# Mutating a minibinder against a Pseudomonas phage neck terminator protein

How does a small helical binder hold a surface that mixes nonpolar side chains, charged groups and exposed backbone? Covering nonpolar surface is favorable, but each buried polar group needs a partner to replace the water it loses. This site on a Pseudomonas phage neck terminator protein poses that problem.

Target sequence: MIPTTLEALQATVVAWCGAVTGRETIVENEGGPPPAAPYLSLSIRSCTPLQRDRVEVDRQDETISTLHRVVFRLALSGGQAMSDAARLRASLWSARRWRDLWTMAGLGAVTAIHNLSALETGRIRARAEFQLTLHAVITTASRPEYFTTQRIDLYETDQGRVATVDTCGDC

Starting binder, 63 residues: SDFEETKKEVEEALKKKSDEEKEEVFRLVSKITDDPEEALYYLQNFVFGDKELTFYILKILAQ

Predicted starting complex, target first:
Amino acid sequence: MIPTTLEALQATVVAWCGAVTGRETIVENEGGPPPAAPYLSLSIRSCTPLQRDRVEVDRQDETISTLHRVVFRLALSGGQAMSDAARLRASLWSARRWRDLWTMAGLGAVTAIHNLSALETGRIRARAEFQLTLHAVITTASRPEYFTTQRIDLYETDQGRVATVDTCGDC
Amino acid sequence: SDFEETKKEVEEALKKKSDEEKEEVFRLVSKITDDPEEALYYLQNFVFGDKELTFYILKILAQ
Repeated sequence: MIPTTLEALQATVVAWCGAVTGRETIVENEGGPPPAAPYLSLSIRSCTPLQRDRVEVDRQDETISTLHRVVFRLALSGGQAMSDAARLRASLWSARRWRDLWTMAGLGAVTAIHNLSALETGRIRARAEFQLTLHAVITTASRPEYFTTQRIDLYETDQGRVATVDTCGDC
Repeated sequence: SDFEETKKEVEEALKKKSDEEKEEVFRLVSKITDDPEEALYYLQNFVFGDKELTFYILKILAQ
């Protein structure tokens, strides 16, 4: 069992969504304008630790690893949104085909597909979404406050000097 | 249906697992959920996914 990062898990879900649907797949909260429809927008609804943290100290960094429940929201906009969502959801019954994802995480609950298509300004806006729960061991790097050794290399520049400050805390 | 097809595939794959592993997986899944679809997802994880990760997940969820 190998811990992953939330970023790696999300990237793997993005790849799965794109491979099954052929849609441009984006992470909703990364900024920038959305692409032209049709597309799929992925977001994390929640990321909840399910046990106490396992703390691993490596040199000057403390690594926290714990099992998390990660709920993804998969929102399909434009095109055949309901049909593509149905195909995507159905592909979860082919776990051996998506081995990279299923070795990184375990599948949990999957919601029904919600048809969120609406009439807007005289046009039908096709939209469908569902939620996918994955369980994964997530590693979060942290910088423990009680390890406060800092080194600033002393060097001389044309415009100034930088003093070395050794703050090797009280340890 | 996709559920029934997957159920058959999982049942065949379970024949390759030891009786001890199967008994443990069924016990844990029963504690976690009554939903047959969710249960099948967990069994699918066990037979086709990472077995060690699956047991780790199930033990925590069933506590």

All structures and outcomes here are computed predictions, plausible but never measured. Each variant is built on and compared with the baseline, the best design so far.

## D50->Y, E52->M, L53->Y

Binder L53, on helix 4, rests against target M1 and A105. Nearby, E52 grazes target M1, and D50 grazes target M1, W102 and T103. Should I expect D50->Y, E52->M and L53->Y to leave binding intact, or change it?

Change it, much for the worse, in the prediction. No reliable bound arrangement emerges. The tyrosines may be too bulky, but no single mutation can be blamed.

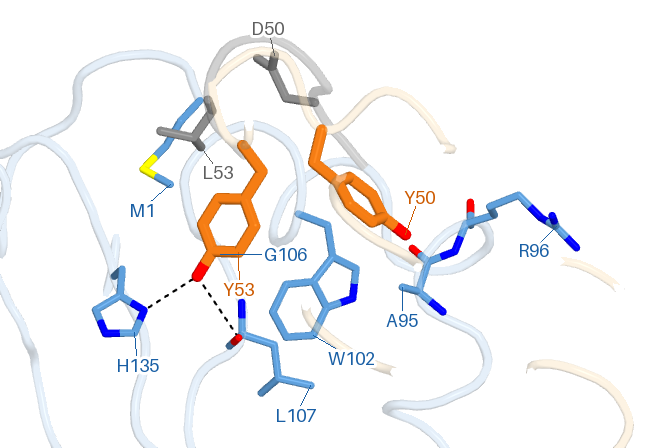
L53->Y and D50->Y, with old side chains gray, new ones orange, and target residues, including M1 and W102, blue. Dashes in these pictures mark polar contacts in a single prediction; a bond that most other predictions lack is treated as absent in the text.

## G49->L, I60->R, Q63->R

Binder I60 lies against target L50 and L67, G49 brushes target W102, and Q63 has no lasting partner. Do G49->L, I60->R and Q63->R leave binding unchanged?

No, predicted binding drops sharply. L49 meets target W102, R60 keeps target L67 and hydrogen-bonds to target Q51, and R63 grazes that glutamine. Packing is lost elsewhere, suggesting that the new contacts cost overall fit.

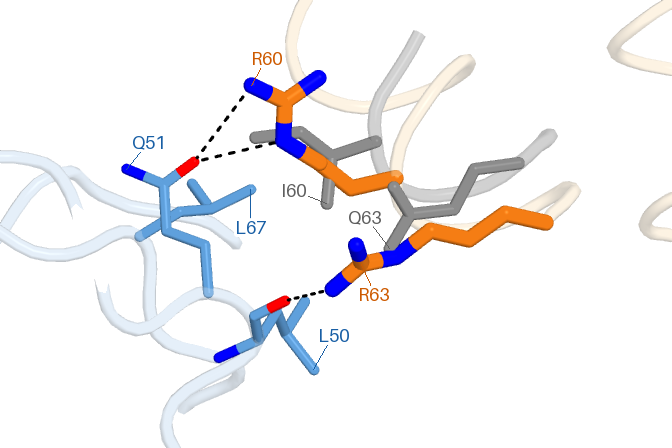
I60->R and Q63->R beside target L50, Q51 and L67.

## I57->K

Binder I57, on helix 4, sits against target L67 and H135. Would I57->K be a gain or a loss for binding?

A large predicted loss, and the binder can no longer be placed with confidence. Burying a charge beside leucine is probably too costly.

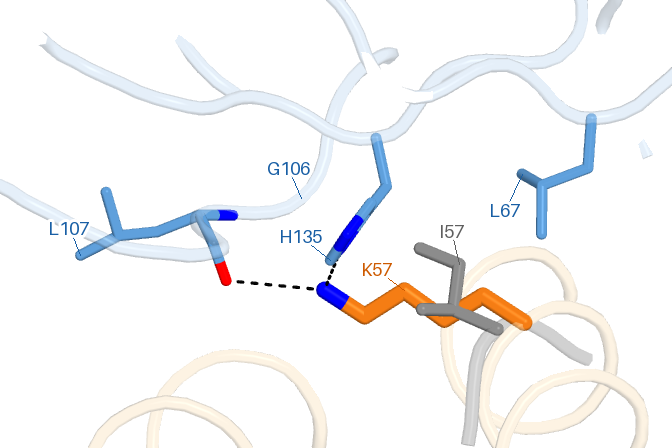
I57->K near target L67 and H135.

## Q44->E, L53->D, Y56->H

Binder Q44 hydrogen-bonds to the target's L92 backbone, L53 touches target M1 and A105, and Y56 contacts target M1, Q51, L67 and V137. What do Q44->E, L53->D and Y56->H do to binding?

They severely impair modelled binding, leaving no dependable complex. Glutamate cannot donate glutamine's hydrogen bond, and aspartate suits a nonpolar patch poorly, so either could contribute.

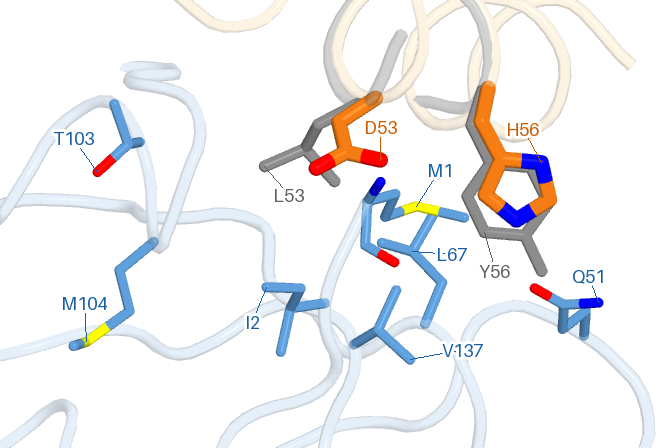
L53->D and Y56->H, laid onto the baseline's pose, near target M1, Q51 and L67.

## D2->L, E37->N, L40->I

Binder D2, E37 and L40 all touch target W93, and E37 forms a salt bridge with target R89. Does the variant with D2->L, E37->N and L40->I bind less well than the baseline?

Yes, it is predicted to. L2 and I40 still meet target W93, and L2 adds target A90, but N37 loses contact. Altered packing around the tryptophan may be responsible.

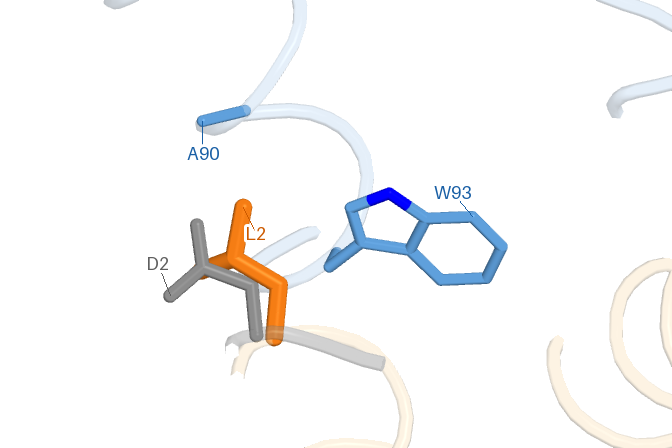
D2->L beside target A90 and W93.

## E37->R, E52->R, Y56->W

Binder E37 pairs with target R89, while E52 skims target M1 and Y56 covers target M1, L67 and V137. Should I expect E37->R, E52->R and Y56->W to preserve binding, or change it?

Change it, with far weaker binding expected and no credible placement. Repulsion from target R89 and crowding by the larger ring are both possible.

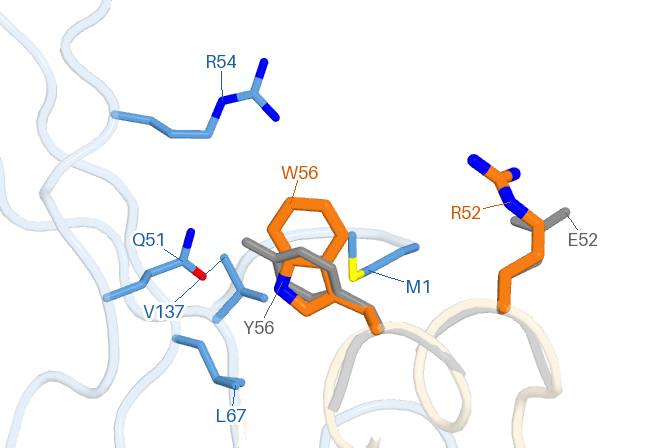
Y56->W and E52->R, laid onto the baseline's pose, near target M1, Q51 and L67.

## E37->R, F48->R, L61->E

Binder E37 contacts target R89 and W93, F48 leans on target R96, and L61 lightly touches target L50, R69 and H135. Do E37->R, F48->R and L61->E leave binding unchanged?

No, computed binding falls steeply, and the binder's position becomes uncertain. Both new arginines would face target arginines, which suggests charge repulsion.

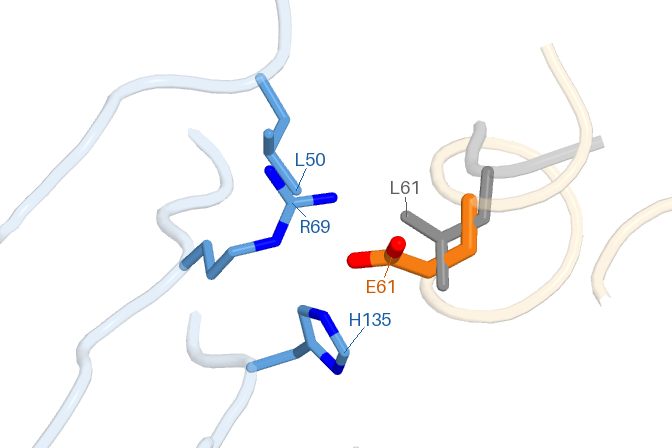
L61->E, laid onto the baseline's pose, near target L50, R69 and H135.

## Y41->K

Binder Y41, on helix 3, nestles among target W93, L107 and V110. Would Y41->K be a gain or a loss?

A predicted loss. K41 keeps target W93 and L107 but misses V110. Elsewhere, hydrogen bonds appear and the salt bridge to target R89 goes. Lysine probably covers this nonpolar patch less well.

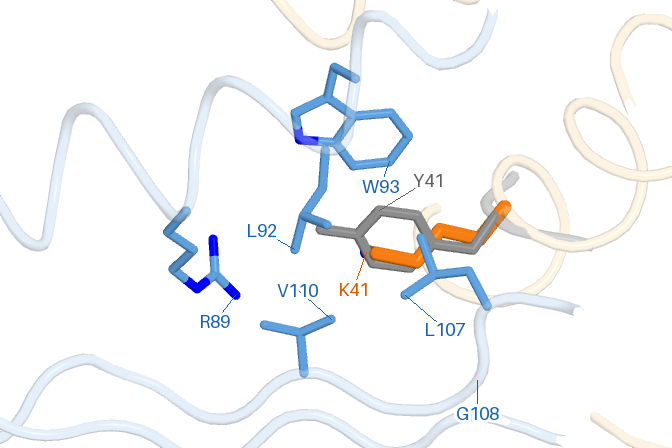
Y41->K among target W93, L107 and V110.

## Q44->I

Binder Q44 touches target W93 and A95 while hydrogen-bonding to the backbone of target L92. What does Q44->I do to binding?

It impairs predicted binding. I44 retains only target W93. The likely cost is the backbone hydrogen bond, which a hydrocarbon side chain cannot make.

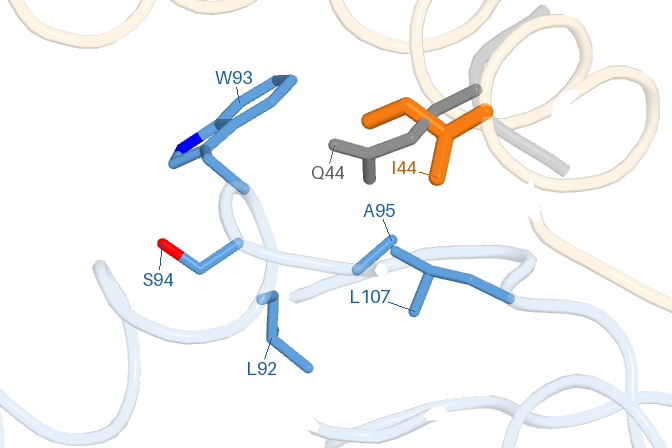
Q44->I beside target L92, W93 and A95.

## E38->Q

Binder E38, on helix 3, makes no consistent contact with the target. Does the E38->Q variant bind less well than the baseline?

No, it is predicted to bind better, and it becomes the baseline. Q38 hydrogen-bonds to the backbone of target G108, plausibly because an amide can donate where a carboxylate cannot. The binder also gains hydrogen bonds to target A95 and R99, while losing the salt bridge to target R89 and Y42's packing against target G108.

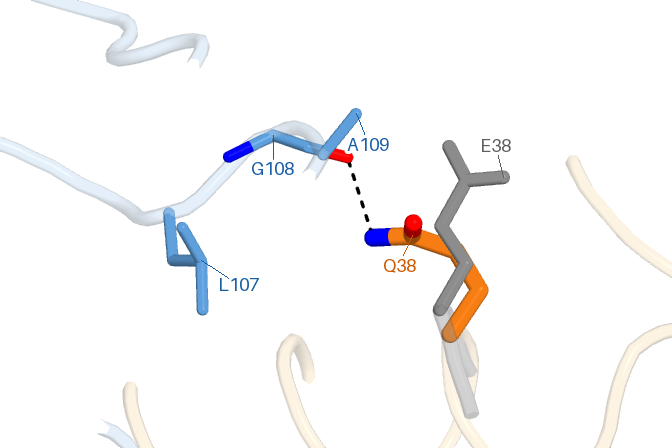
E38->Q beside target L107, G108 and A109.

## D2->P, T6->A, Y56->H

In this baseline, binder D2 has no stable partner, T6 touches target W93 and bonds to its backbone, and Y56 covers target M1, L67 and V137. Should I expect D2->P, T6->A and Y56->H to leave binding intact, or change it?

Change it, for the better, according to the prediction, so all three join E38->Q in the baseline. P2 and A6 rest against target W93. H56 keeps target M1 and L67 and hydrogen-bonds to target Q51. Either region could explain the gain. Y56->H also appears in an earlier losing variant, so its own contribution is unclear.

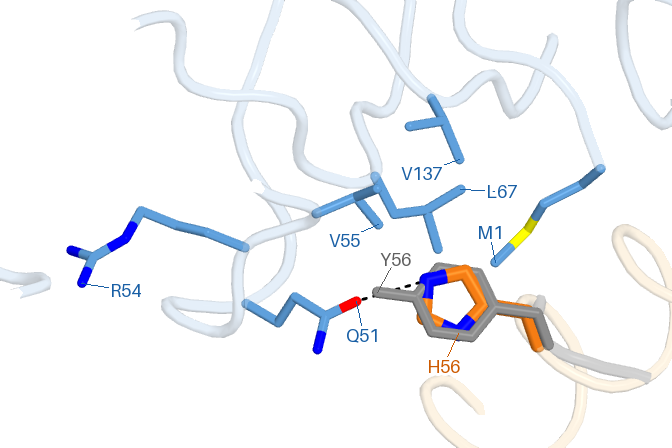
Y56->H near target M1, Q51, L67 and V137.

## Y42->F, N45->L, F48->Y

Binder N45 touches target G106 and hydrogen-bonds to the target's L107 backbone. Y42 skims target L107 and G108, and F48 contacts target A95, R96 and R99. Do Y42->F, N45->L and F48->Y leave binding unchanged?

No, modelled binding goes down greatly. Both rings keep their contacts, but L45 lacks the backbone bond, and binder Q44 shifts its bond from target L92 to W93. Disturbed backbone pairing is a likely cause, though N45->L is not tested alone.

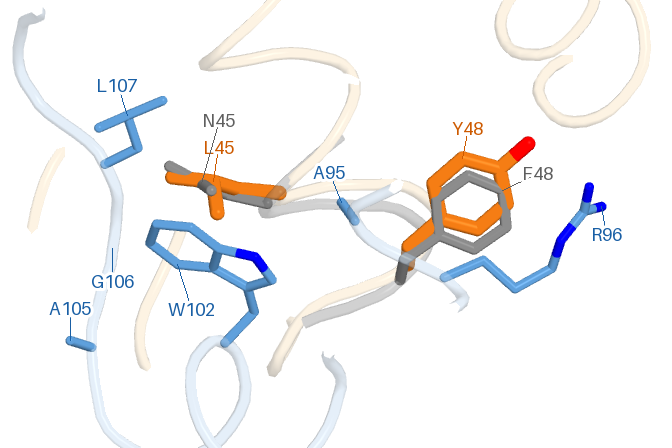
F48->Y and N45->L near target A95, R96, G106 and L107.

## E37->D, L40->R, I57->V

Binder E37 and L40 flank target W93, and I57 meets target L67 and H135. Would E37->D, L40->R and I57->V be a gain or a loss?

A large computed loss. D37 and R40 still touch target W93, and R40 bonds to its backbone, while V57 trades target H135 for M1. Charge beside the tryptophan, a smaller side chain at 57, or both may loosen the fit.

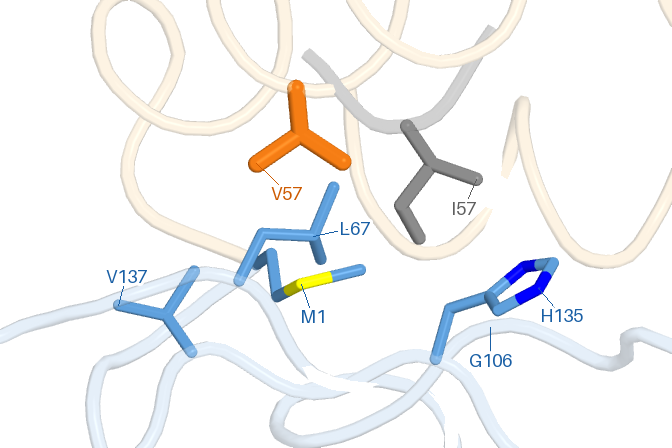
I57->V near target M1, L67 and H135.

## A6->N, Y41->Q, F48->Y

Binder A6 touches target W93, Y41 spans target L92, W93, L107 and V110, and F48 rests on target A95 and R96. What do A6->N, Y41->Q and F48->Y do to binding?

They are predicted to impair it greatly. N6 and Y48 keep the same partners, but Q41 loses target L92 and V110. The new amides may suit the tryptophan's nonpolar surface poorly.

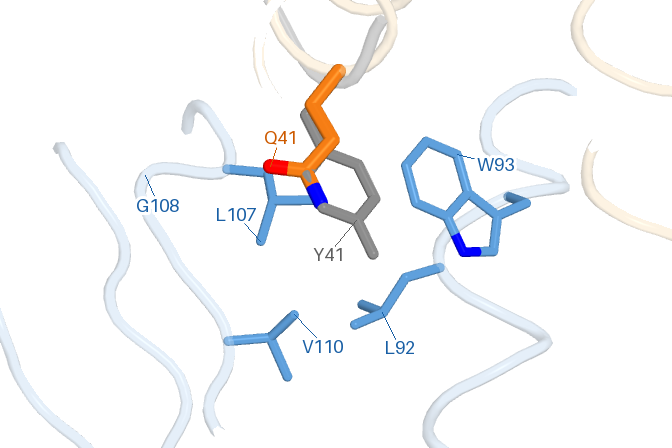
Y41->Q among target L92, W93, L107 and V110.

## L40->M, Y41->S, I60->Y

Binder L40 and Y41 both contact target W93, and I60 meets target L50, Q51 and L67. Does the variant with L40->M, Y41->S and I60->Y bind less well than the baseline?

Yes, less well in the prediction. M40 keeps target W93, but S41 loses target L92 and V110, and Y60 loses target Q51. Serine may leave a gap, though the mutations' effects cannot be separated.

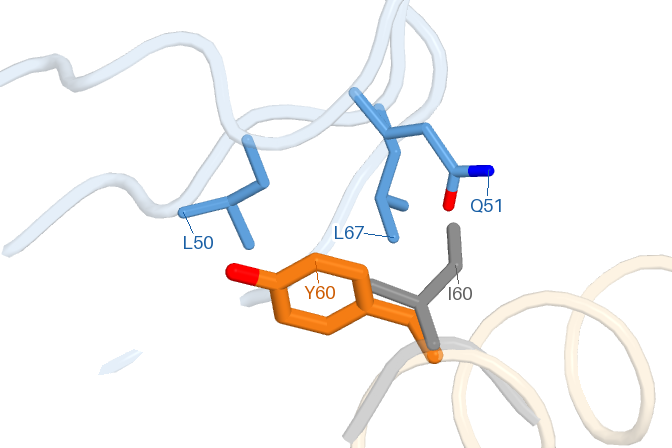
I60->Y beside target L50, Q51 and L67.

## Y41->L

Binder Y41 lies across target L92, W93, L107 and V110. Should I expect Y41->L to leave binding intact, or change it?

Leave it intact: predicted binding is about the same, and the baseline keeps Y41. L41 touches target W93, L107 and A109, and contacts elsewhere are both gained and lost. A sizeable nonpolar side chain seems sufficient here, even without a ring.

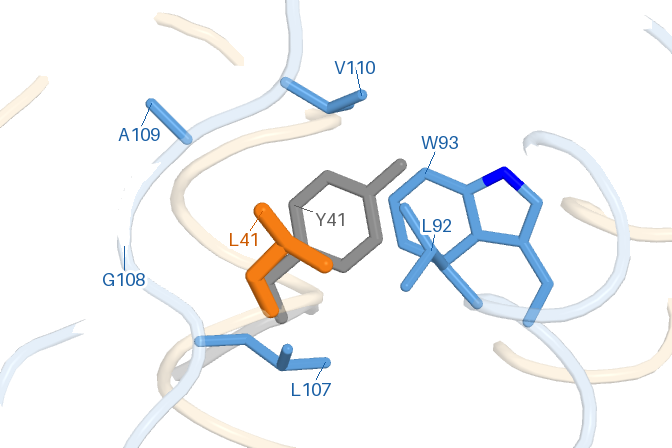
Y41->L among target W93, L107, A109 and V110.

## I57->S

Binder I57 presses against target L67 and H135. Does I57->S leave binding unchanged?

No, expected binding drops sharply. S57 only grazes target L67, and even binder Q44, on the neighboring helix, loses its bond to target L92. Isoleucine's bulk probably helps seat the whole binder.

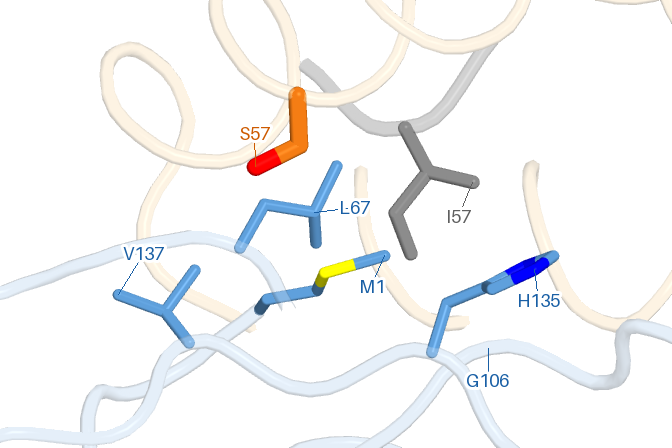
I57->S near target L67 and H135.

## L40->N

Binder L40 lies against target W93. Would L40->N be a gain or a loss?

A predicted loss. N40 still touches the tryptophan, so the contacts do not explain it. Stripping water from an amide without giving it a partner may be the cost.

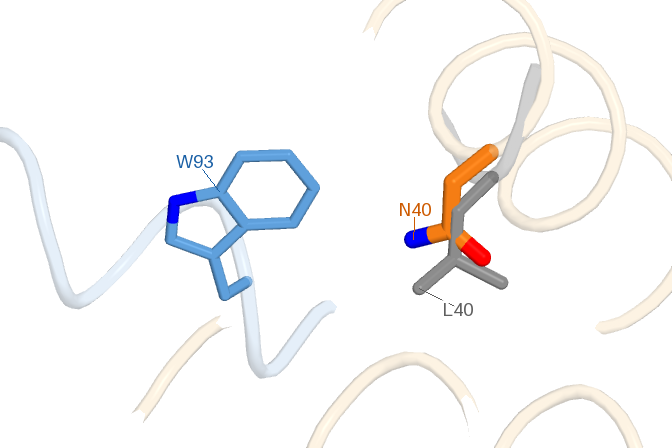
L40->N beside target W93.

## What does this target want from a binder?

The best design carries D2->P, T6->A, E38->Q and Y56->H. It is predicted to bind far better than the start, with a confidently modelled interface.

Its sequence: SPFEEAKKEVEEALKKKSDEEKEEVFRLVSKITDDPEQALYYLQNFVFGDKELTFHILKILAQ

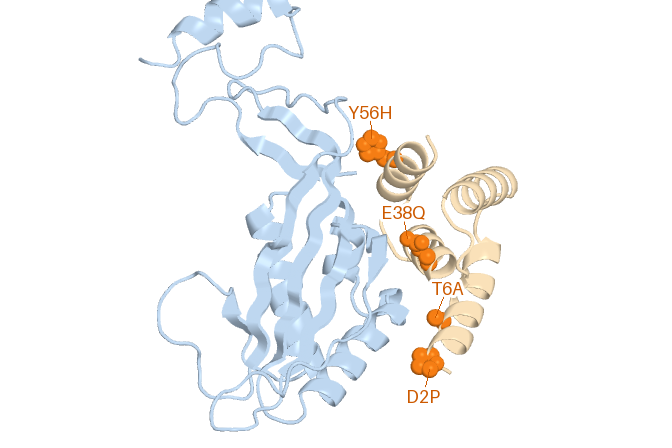
The final complex, with the target pale blue, the binder pale orange, and side chains that differ from the start as orange spheres.

The predictions favor nonpolar cover in two regions. Around target W93, they prefer leucine to asparagine at binder position 40 and accept tyrosine or leucine at 41, with binder P2, F3 and A6 completing the cluster. Around target M1, L50, L67 and H135, binder I57 has the clearest support, flanked by L53, H56 and I60. Binder P2, A6 and H56 are supported only as a set.

Between these regions, the predictions favor amides that hydrogen-bond to the target's backbone: binder Q38 to target G108, Q44 to target L92 and, less certainly, N45 to target L107.

They disfavor lysine or serine at binder position 57, lysine at 41, and loss of the amide at 44. Combined mutations also caution against arginines facing target R89 and R96.